# Reshaping a minibinder for a YicC/YloC endoribonuclease

The target is a YicC/YloC family endoribonuclease from Eubacteriales.

Target sequence: MVRSMTGFGRHEATVDGRDIVVEIKSVNHRYYEFNCRTTRGYNFLEEKLKSYIKEKVSRGKIDVYVSLSQKEDTESIVKINPSLAQGYINALKKLSTDYGVTDDISVSTVAQYNDIFQVHRAPEDEEEVWNAVKEVLDVALDNFIKMSRRREDEG

Starting binder: SRRRRRRRWREEQMEWWLEWILYAAKENLGIDIDEDDPLYQRLYDFLEDFFSGPGDDDDDDDFYGYSQEDFEIFFDKLDDFIERILQ

The predicted pose of the binder on its target:
């Protein structure tokens, strides 16, 4: 009984310098249902995954897991929060004028405050990422379909 | 690093599979296993045995140490586990 109710497929590979894994599992379900988990920051993949997988798998509760690394050479960009930086500078100046302490504002002084720096990653090409994921997904889907047929035949 | 990713993947897999199995058991077999049920701990231990297998090898071409075949065997063992619970 459990055998005819489930299916699973997975594949992992390094594509375009990214370590990618895709895992697909299903349970028999009265309605088609799609759920997925993707690596943080890659939520744009979810609609692409949903549409692509639906064309090949049309029944059951489908649960998909996708994990991928960044390319090794992805640049980190450090930006300043300008409103917050100005706010701290103004507060420091007010300390000098209102309480008579010496104004010693410097880069080192301001840089130590929380949230002055914002770390961003360089934007990734979403279509390039999707194409890399799709390469792994195609194999995972093939494995899923083969296992589902095997378990259906045995059950 | 791959070792850190591998450990994180295992933790996420434990959660993802546990939730999925509990859902399937309830919806398709009528078995409701909550966190206080002794069967919950038995299921958790079963999953932990599987996911504690290979995967400490940092030089393995399979970054997580599990193949499609490993999971197909896992499904056979899961079927047996569920059948024993139903007895």
């Amino acid at each position: 009984m459990v055998r005819s109710m489930t299916g699973f497929g997975r594949h992992e590979a390094t594509v375009d310098g990214r370590d990618i894994v895709v895992e697909i599992k299903s349970v028999n379900h009265r309605y088609y249902e799609f759920n997925c988990r993707t690596t943080r920051g890659y939520n744009f993949l979810e609609e692409k995954l949903k549409s692509y997988i639906k064309e090949k798998v049309s029944r059951g509760k489908i649960d998909v897991y996708v994990s991928l690394s960044q390319k090794e050479d992805t640049e980190s960009i450090v930006k300043i929060n300008p409103s917050l930086a100005q706010g701290y500078i103004n507060a420091l100046k007010k300390l000098s004028t209102d309480y008579g302490v010496t104004d010693d504002i410097s880069v080192s002084t301001v840089a130590q405050y929380n949230d002055i720096f914002q770390v961003h990653r360089a934007p990734e090409d979403e279509e390039e990422v999707w194409n890399a994921v799709k390469e792994v997904l195609d194999v995972a889907l093939d494995n899923f379909i083969k296992m589902s047929r095997r378990r259906e035949d045995e059950g | 690093s791959r070792r850190r990713r591998r450990r994180r993947w295992r933790e996420e897999q434990m959660e993802w599979w546990l939730e999925w199995i509990l859902y399937a058991a309830k919806e398709n077999l009528g078995i409701d296993i909550d966190e206080d049920d002794p069967l919950y701990q038995r299921l958790y231990d079963f999953l932990e045995d599987f996911f504690s297998g290979p995967g400490d090898d940092d030089d393995d071409d399979d970054f997580y140490g599990y193949s499609q075949e490993d999971f197909e065997i896992f499904f056979d063992k899961l079927d047996d586990f569920i059948e024993r619970i139903l007895q």

Every structure and effect described here is computed, and none is measured.

## Helix 1 and the target's strands

Problem: Mutant 1 makes the binder substitutions W16->R and D76->E. W16 lies against target E23, K25, R37 and D63 through Y65, while D76, in helix 3, forms salt bridges with target R3 and R151. How does it compare with the reference, the best design so far?

Solution: The pair is predicted to impair binding. R16 pairs with target E23 but sits near the positive K25, and E76 holds no steady contact. Either could be responsible.

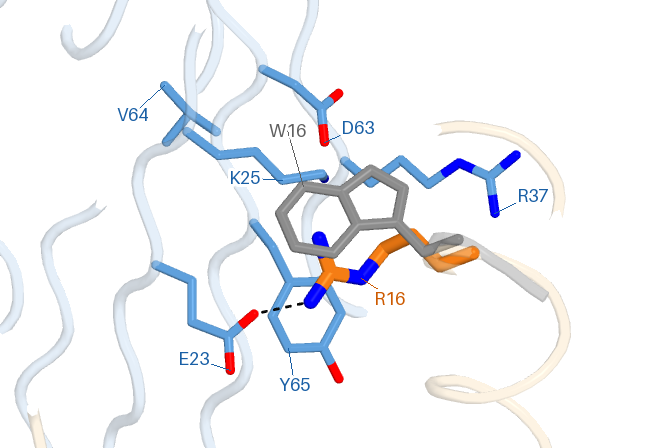
W16->R beside target E23, K25 and Y65, with the old side chain gray, the new one orange and target residues blue. Dashes in these pictures mark polar contacts in a single prediction; the text follows the consensus of the predictions, so the two can differ.

Problem: Binder Y23 hydrogen-bonds to target H29 and rests against H29 and K61. What does Y23->D do in mutant 2?

Solution: It is predicted to be beneficial and becomes the reference. D23 only grazes target K61, but binder E27 gains a salt bridge to it. Removing the ring may let that pair form.

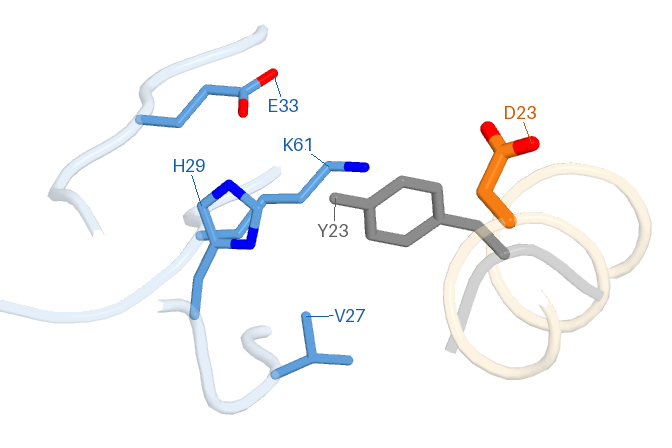
Y23->D with target H29 and K61.

Problem: Mutant 3 combines W9->Y and D79->E. W9 leans on target Y65, and D79, in helix 3, pairs with target R3 and R151. What follows?

Solution: Binding is predicted to improve, and both substitutions join the reference. Y9 keeps Y65 and adds hydrogen bonds to target R10 and E23, while E79 retains only R151. The tyrosine hydroxyl plausibly helps, though neither change is tested alone.

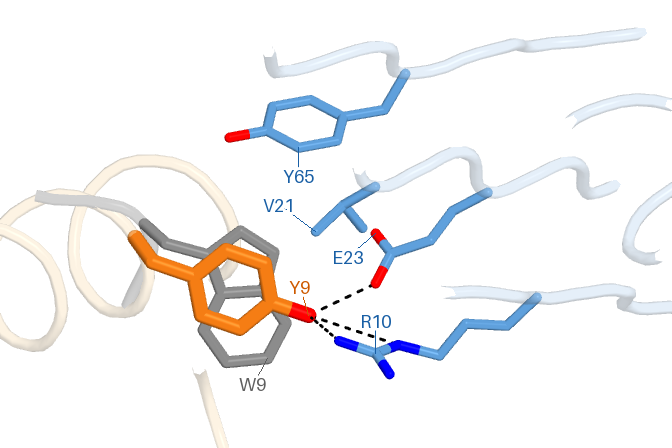
W9->Y with target R10, E23 and Y65.

Problem: Mutant 4 carries W16->R alone. Can arginine replace the rings spanning target E23, K25, R37 and D63 through Y65?

Solution: The substitution is predicted to be deleterious. R16 forms salt bridges with target E23 and D63, but packs only against Y65 and lies near K25. Charge pairing apparently cannot replace tryptophan's broad surface.

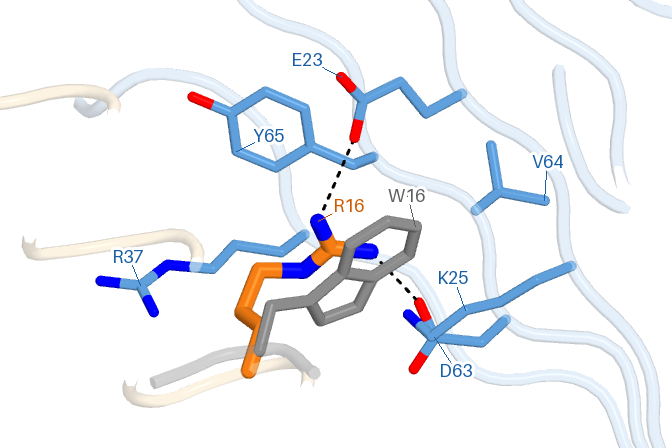
W16->R with target E23, K25, D63 and Y65.

Problem: Mutant 5 replaces the same tryptophan, W16->R, and adds F63->R. Binder loop residue F63 covers target E12, A13, T14 and D19. How does it fare?

Solution: Predicted binding is greatly impaired. R16 makes the same salt bridges, while R63 touches only target E12. The drop exceeds that of W16->R alone, suggesting that the phenyl ring's coverage matters too.

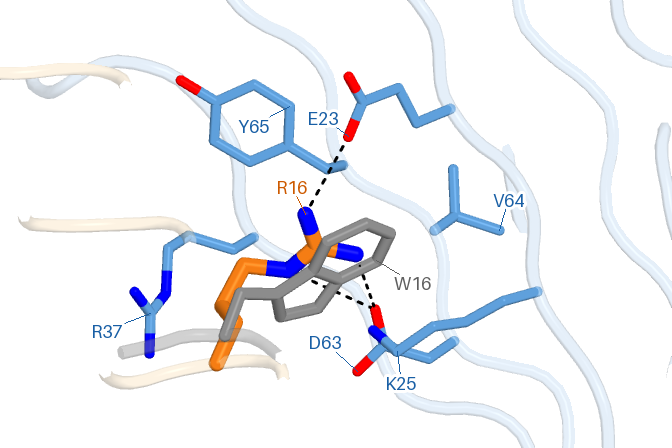
W16->R with target E23, R37 and D63.

## Helix 3 and the flanking contacts

Problem: Mutant 6 pairs N28->H with F75->T. Binder N28, in helix 1, skims target S4 and V27 through H29; F75 nestles among target M5, G7, F8, M147 and R151. What is the effect?

Solution: The prediction is deleterious. H28 reaches target M5, but T75 keeps only a hydrogen bond to R151, and binder W20 and L78 lose M5. Threonine is probably too small for this largely nonpolar site.

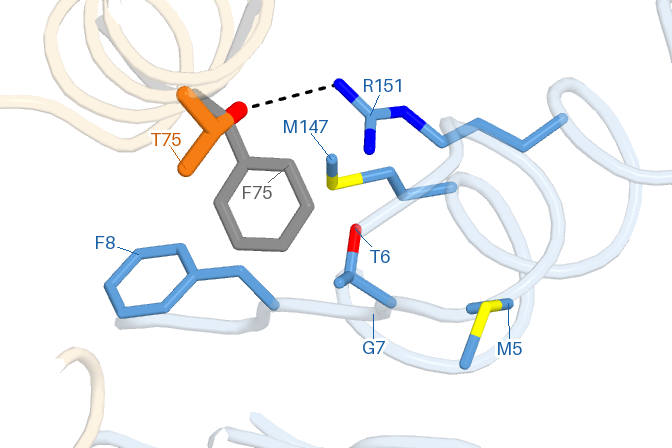
F75->T with target M5, F8, M147 and R151.

Problem: Mutant 7 joins N28->H, at that lightly touching position, to G65->S, at a loop glycine with no steady contact. Does anything shift?

Solution: The pair is predicted to be neutral, so the reference stays. H28 meets target S4 and the backbone of target N28, and S65 brushes target E12. This tolerance points toward F75->T as mutant 6's liability.

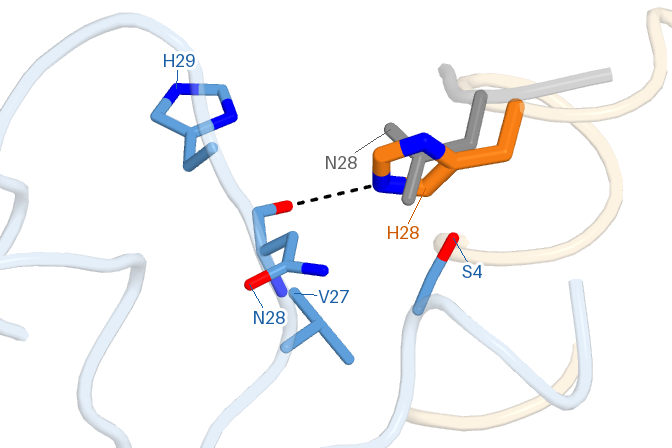
N28->H with target S4, V27 and N28.

Problem: Mutant 8 makes Y66->F and F75->V. Loop residue Y66 hydrogen-bonds through its backbone to target R10, and F75 sits between target M5, F8 and M147. What happens?

Solution: A strongly deleterious effect is predicted. F66 preserves the backbone bond, while V75 touches only target T6 and M147. Being nonpolar may not suffice without bulk, though the lost Y66 hydroxyl could also contribute.

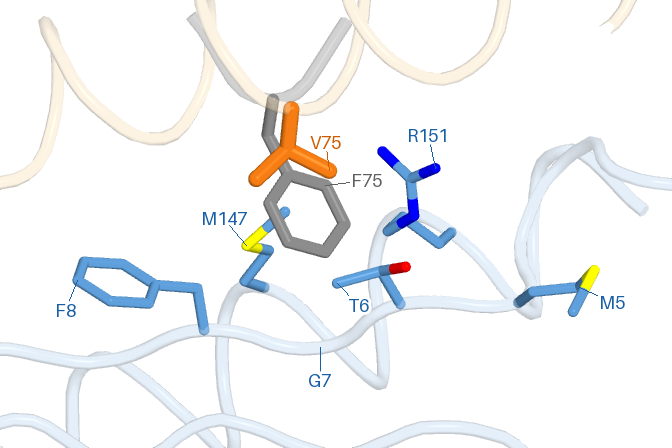
F75->V with target T6, F8 and M147.

Problem: Binder D76 forms a salt bridge with target R151. What does lengthening it, D76->E, do in mutant 9?

Solution: The change is predicted to be neutral and is not kept. E76 has no steady partner, so the bridge seems dispensable, perhaps because binder E79 also pairs with R151.

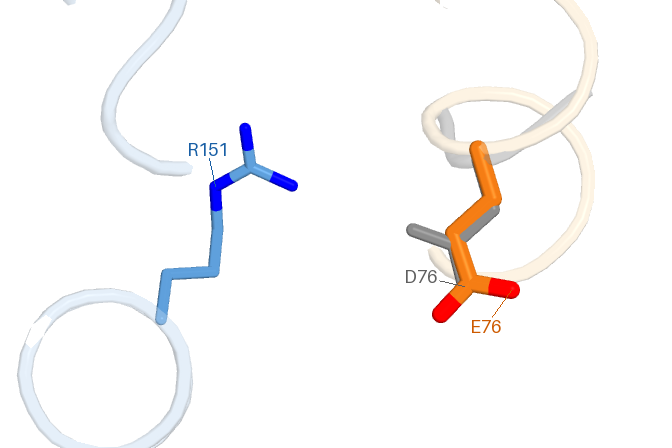
D76->E with target R151.

Problem: Binder F71 rests on target F8 and R10. How does mutant 10, F71->Y, compare?

Solution: Predicted binding is essentially unchanged, and F71 stays. Y71 keeps both contacts, suggesting that the shared ring does the work.

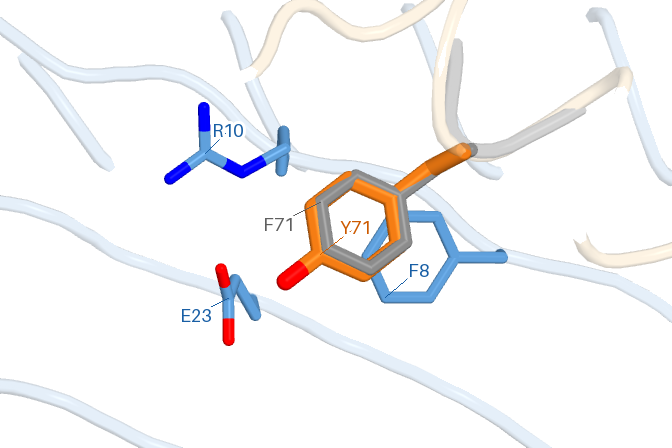
F71->Y with target F8 and R10.

## The binder loop and the helices on either side

Problem: Mutant 11 carries E27->R and Y64->F. E27 pairs with target K61, and Y64 lies on target V21. What do a charge reversal and a lost hydroxyl do?

Solution: Together they are predicted to be neutral and are not adopted. R27 finds target E33 and H29, perhaps offsetting the lost bridge, and F64 still covers V21.

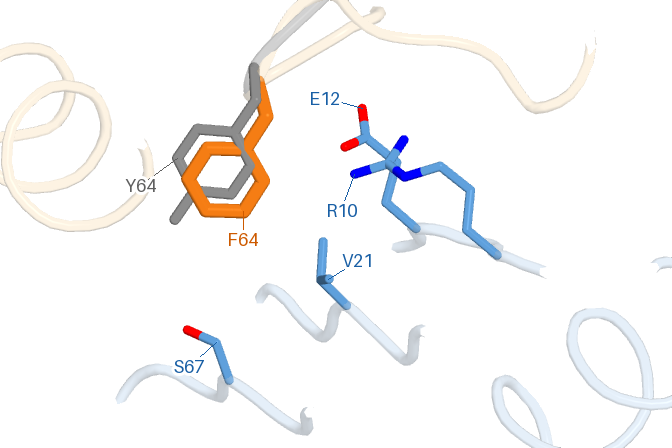
Y64->F with target E12 and V21.

Problem: Mutant 12 introduces Y9->M and F71->W. Y9 hydrogen-bonds to target R10 and E23 and touches Y65; F71 contacts target F8 and R10. What results?

Solution: Binding is predicted to be sharply impaired. W71 keeps its partners, but M9 moves to target D19, S67 and L68, and binder Q13 and W16 lose target E23. Losing Y9's hydrogen bonds may unsettle helix 1, or the larger W71 may crowd the site.

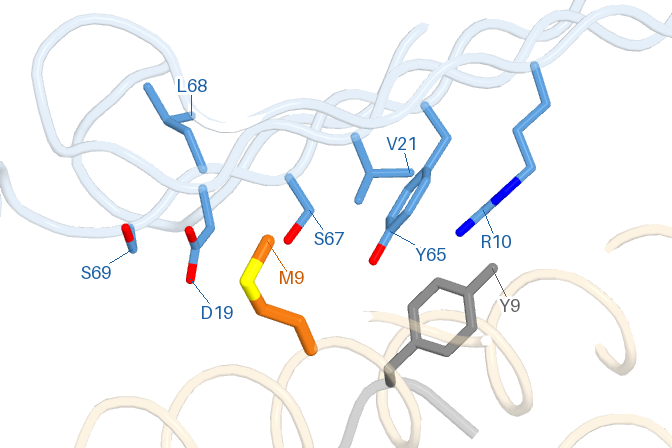
Y9->M with target R10, D19, S67 and L68.

Problem: Mutant 13 makes W20->F and F63->K. W20 contacts target M5 and K25 through V27 and hydrogen-bonds to target D63; binder F63 spans target E12 through T14 and D19. How does it do?

Solution: The pair is predicted to be highly deleterious. F20 loses M5 and, lacking a ring NH, the hydrogen bond. K63 keeps only target E12, as arginine did. Both losses may count.

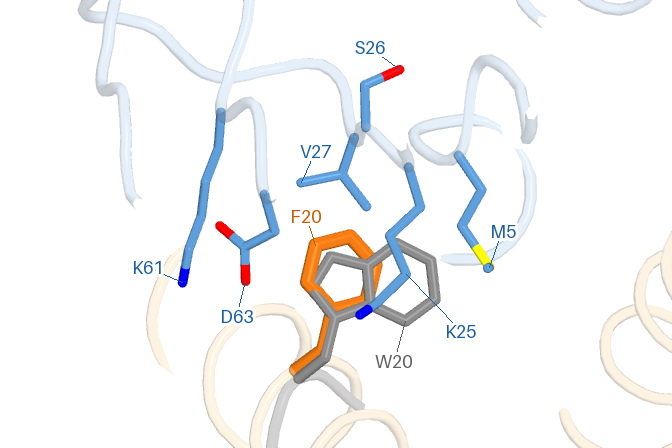
W20->F with target M5, K25, V27 and D63.

Problem: Mutant 14 tries W16->L and F63->Y, replacing the rings over target K25, R37 and Y65 and over target E12 through T14. What is the outcome?

Solution: These substitutions are predicted to impair binding. L16 reaches only target Y65, and Y63 hardly meets target E12. Leucine is probably too small, and the added hydroxyl may displace the loop's ring.

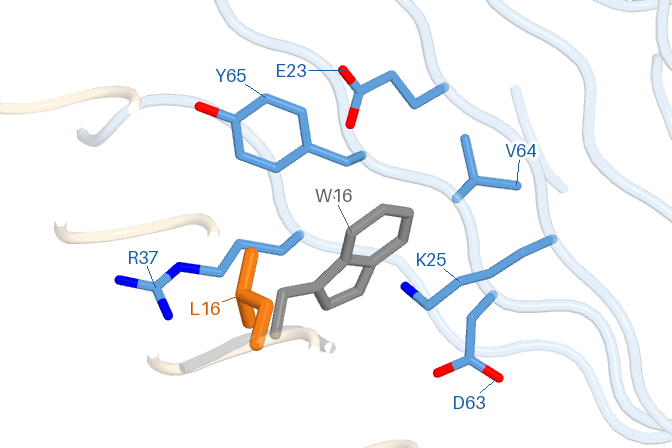
W16->L with target K25, R37 and Y65.

## Helix 3 and the target's C-terminal helix

Problem: Mutant 15 combines E72->G and D76->I. E72 touches target M147 and pairs with R150, while D76 pairs with target R151. What does removing both acids do?

Solution: The effect is predicted to be deleterious. Neither new residue holds a contact, and binder F75 loses target M5 and G7. Since D76's bridge looks dispensable, E72 may matter more, though glycine could also destabilize the helix.

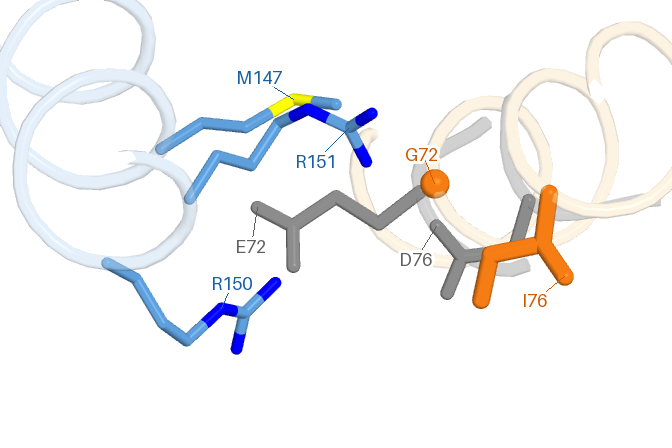
E72->G and D76->I with target M147, R150 and R151.

Problem: Mutant 16 makes F71->A and F75->R. Both rings touch target F8, with F71 also reaching R10 and F75 reaching M147 and R151. How does the complex respond?

Solution: A large loss of binding is predicted, and the binder cannot be placed reliably, so its contacts are unknown. Stripping both rings and putting a positive charge near target R151 are plausible causes.

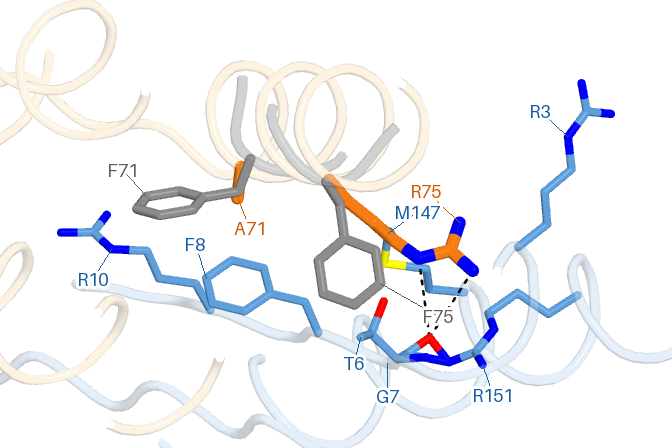
F71->A and F75->R with target F8, R10, M147 and R151.

## The loop and the middle of helix 1

Problem: Binder G65 has no steady target contact. What does G65->S do alone in mutant 17?

Solution: It is predicted to be neutral and is left out. S65 only skims target E12, probably too lightly to matter.

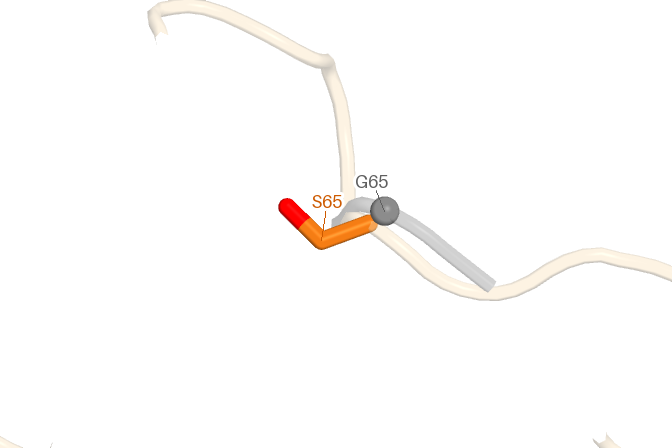
G65->S, with no target residue close enough to draw.

Problem: Mutant 18 makes W16->Y. Can another aromatic cover target E23, K25, R37 and D63 through Y65?

Solution: Tyrosine is predicted to be strongly deleterious. Y16 hydrogen-bonds to target K25 and keeps R37 and Y65, but loses E23, D63 and V64. One ring likely covers too little, although the contacts do not explain why it fares worse than arginine.

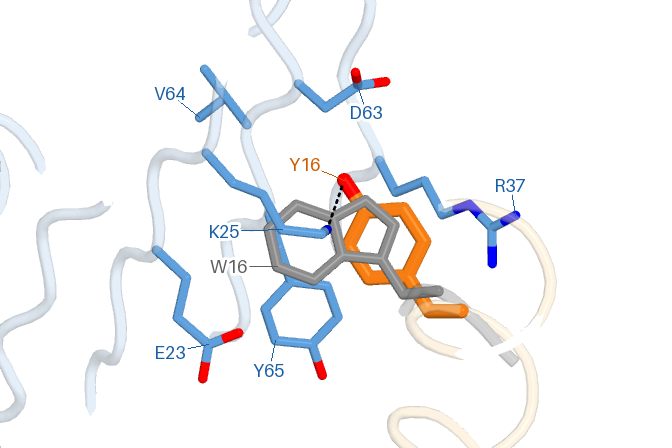
W16->Y with target K25, R37, D63 and Y65.

## What the target wants

The best design overall is mutant 3, which carries W9->Y, Y23->D and D79->E and is predicted to bind better than the starting binder.

Final binder: SRRRRRRRYREEQMEWWLEWILDAAKENLGIDIDEDDPLYQRLYDFLEDFFSGPGDDDDDDDFYGYSQEDFEIFFDKLEDFIERILQ

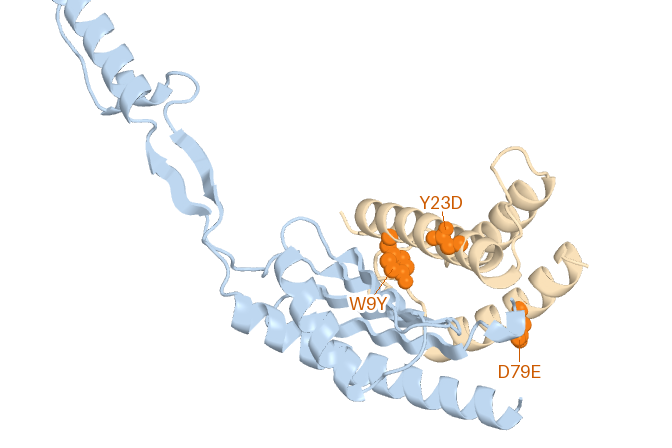
The final complex, with the target pale blue, the binder pale orange and the substituted side chains as orange spheres.

The predictions favor broad aromatic contacts across the target's strands. The clearest requirement is tryptophan at binder position 16, over target E23, K25 and Y65. Paired substitutions also support keeping F63 over target E12 through T14, F75 among target M5, F8 and M147, and, less certainly, W20 beside target D63. Position 71 accepts phenylalanine or tyrosine against target F8.

Around these rings, the predictions favor a small acid at binder position 23, near target K61. They also lean toward Y9 for its hydrogen bonds to target R10 and E23, and toward acids at 72 and 79 facing target R150 and R151. Binder positions 27, 28, 64, 65 and 76 tolerate some change. Avoid shrinking the main aromatic side chains or trading them for positive charges, even where new salt bridges can form.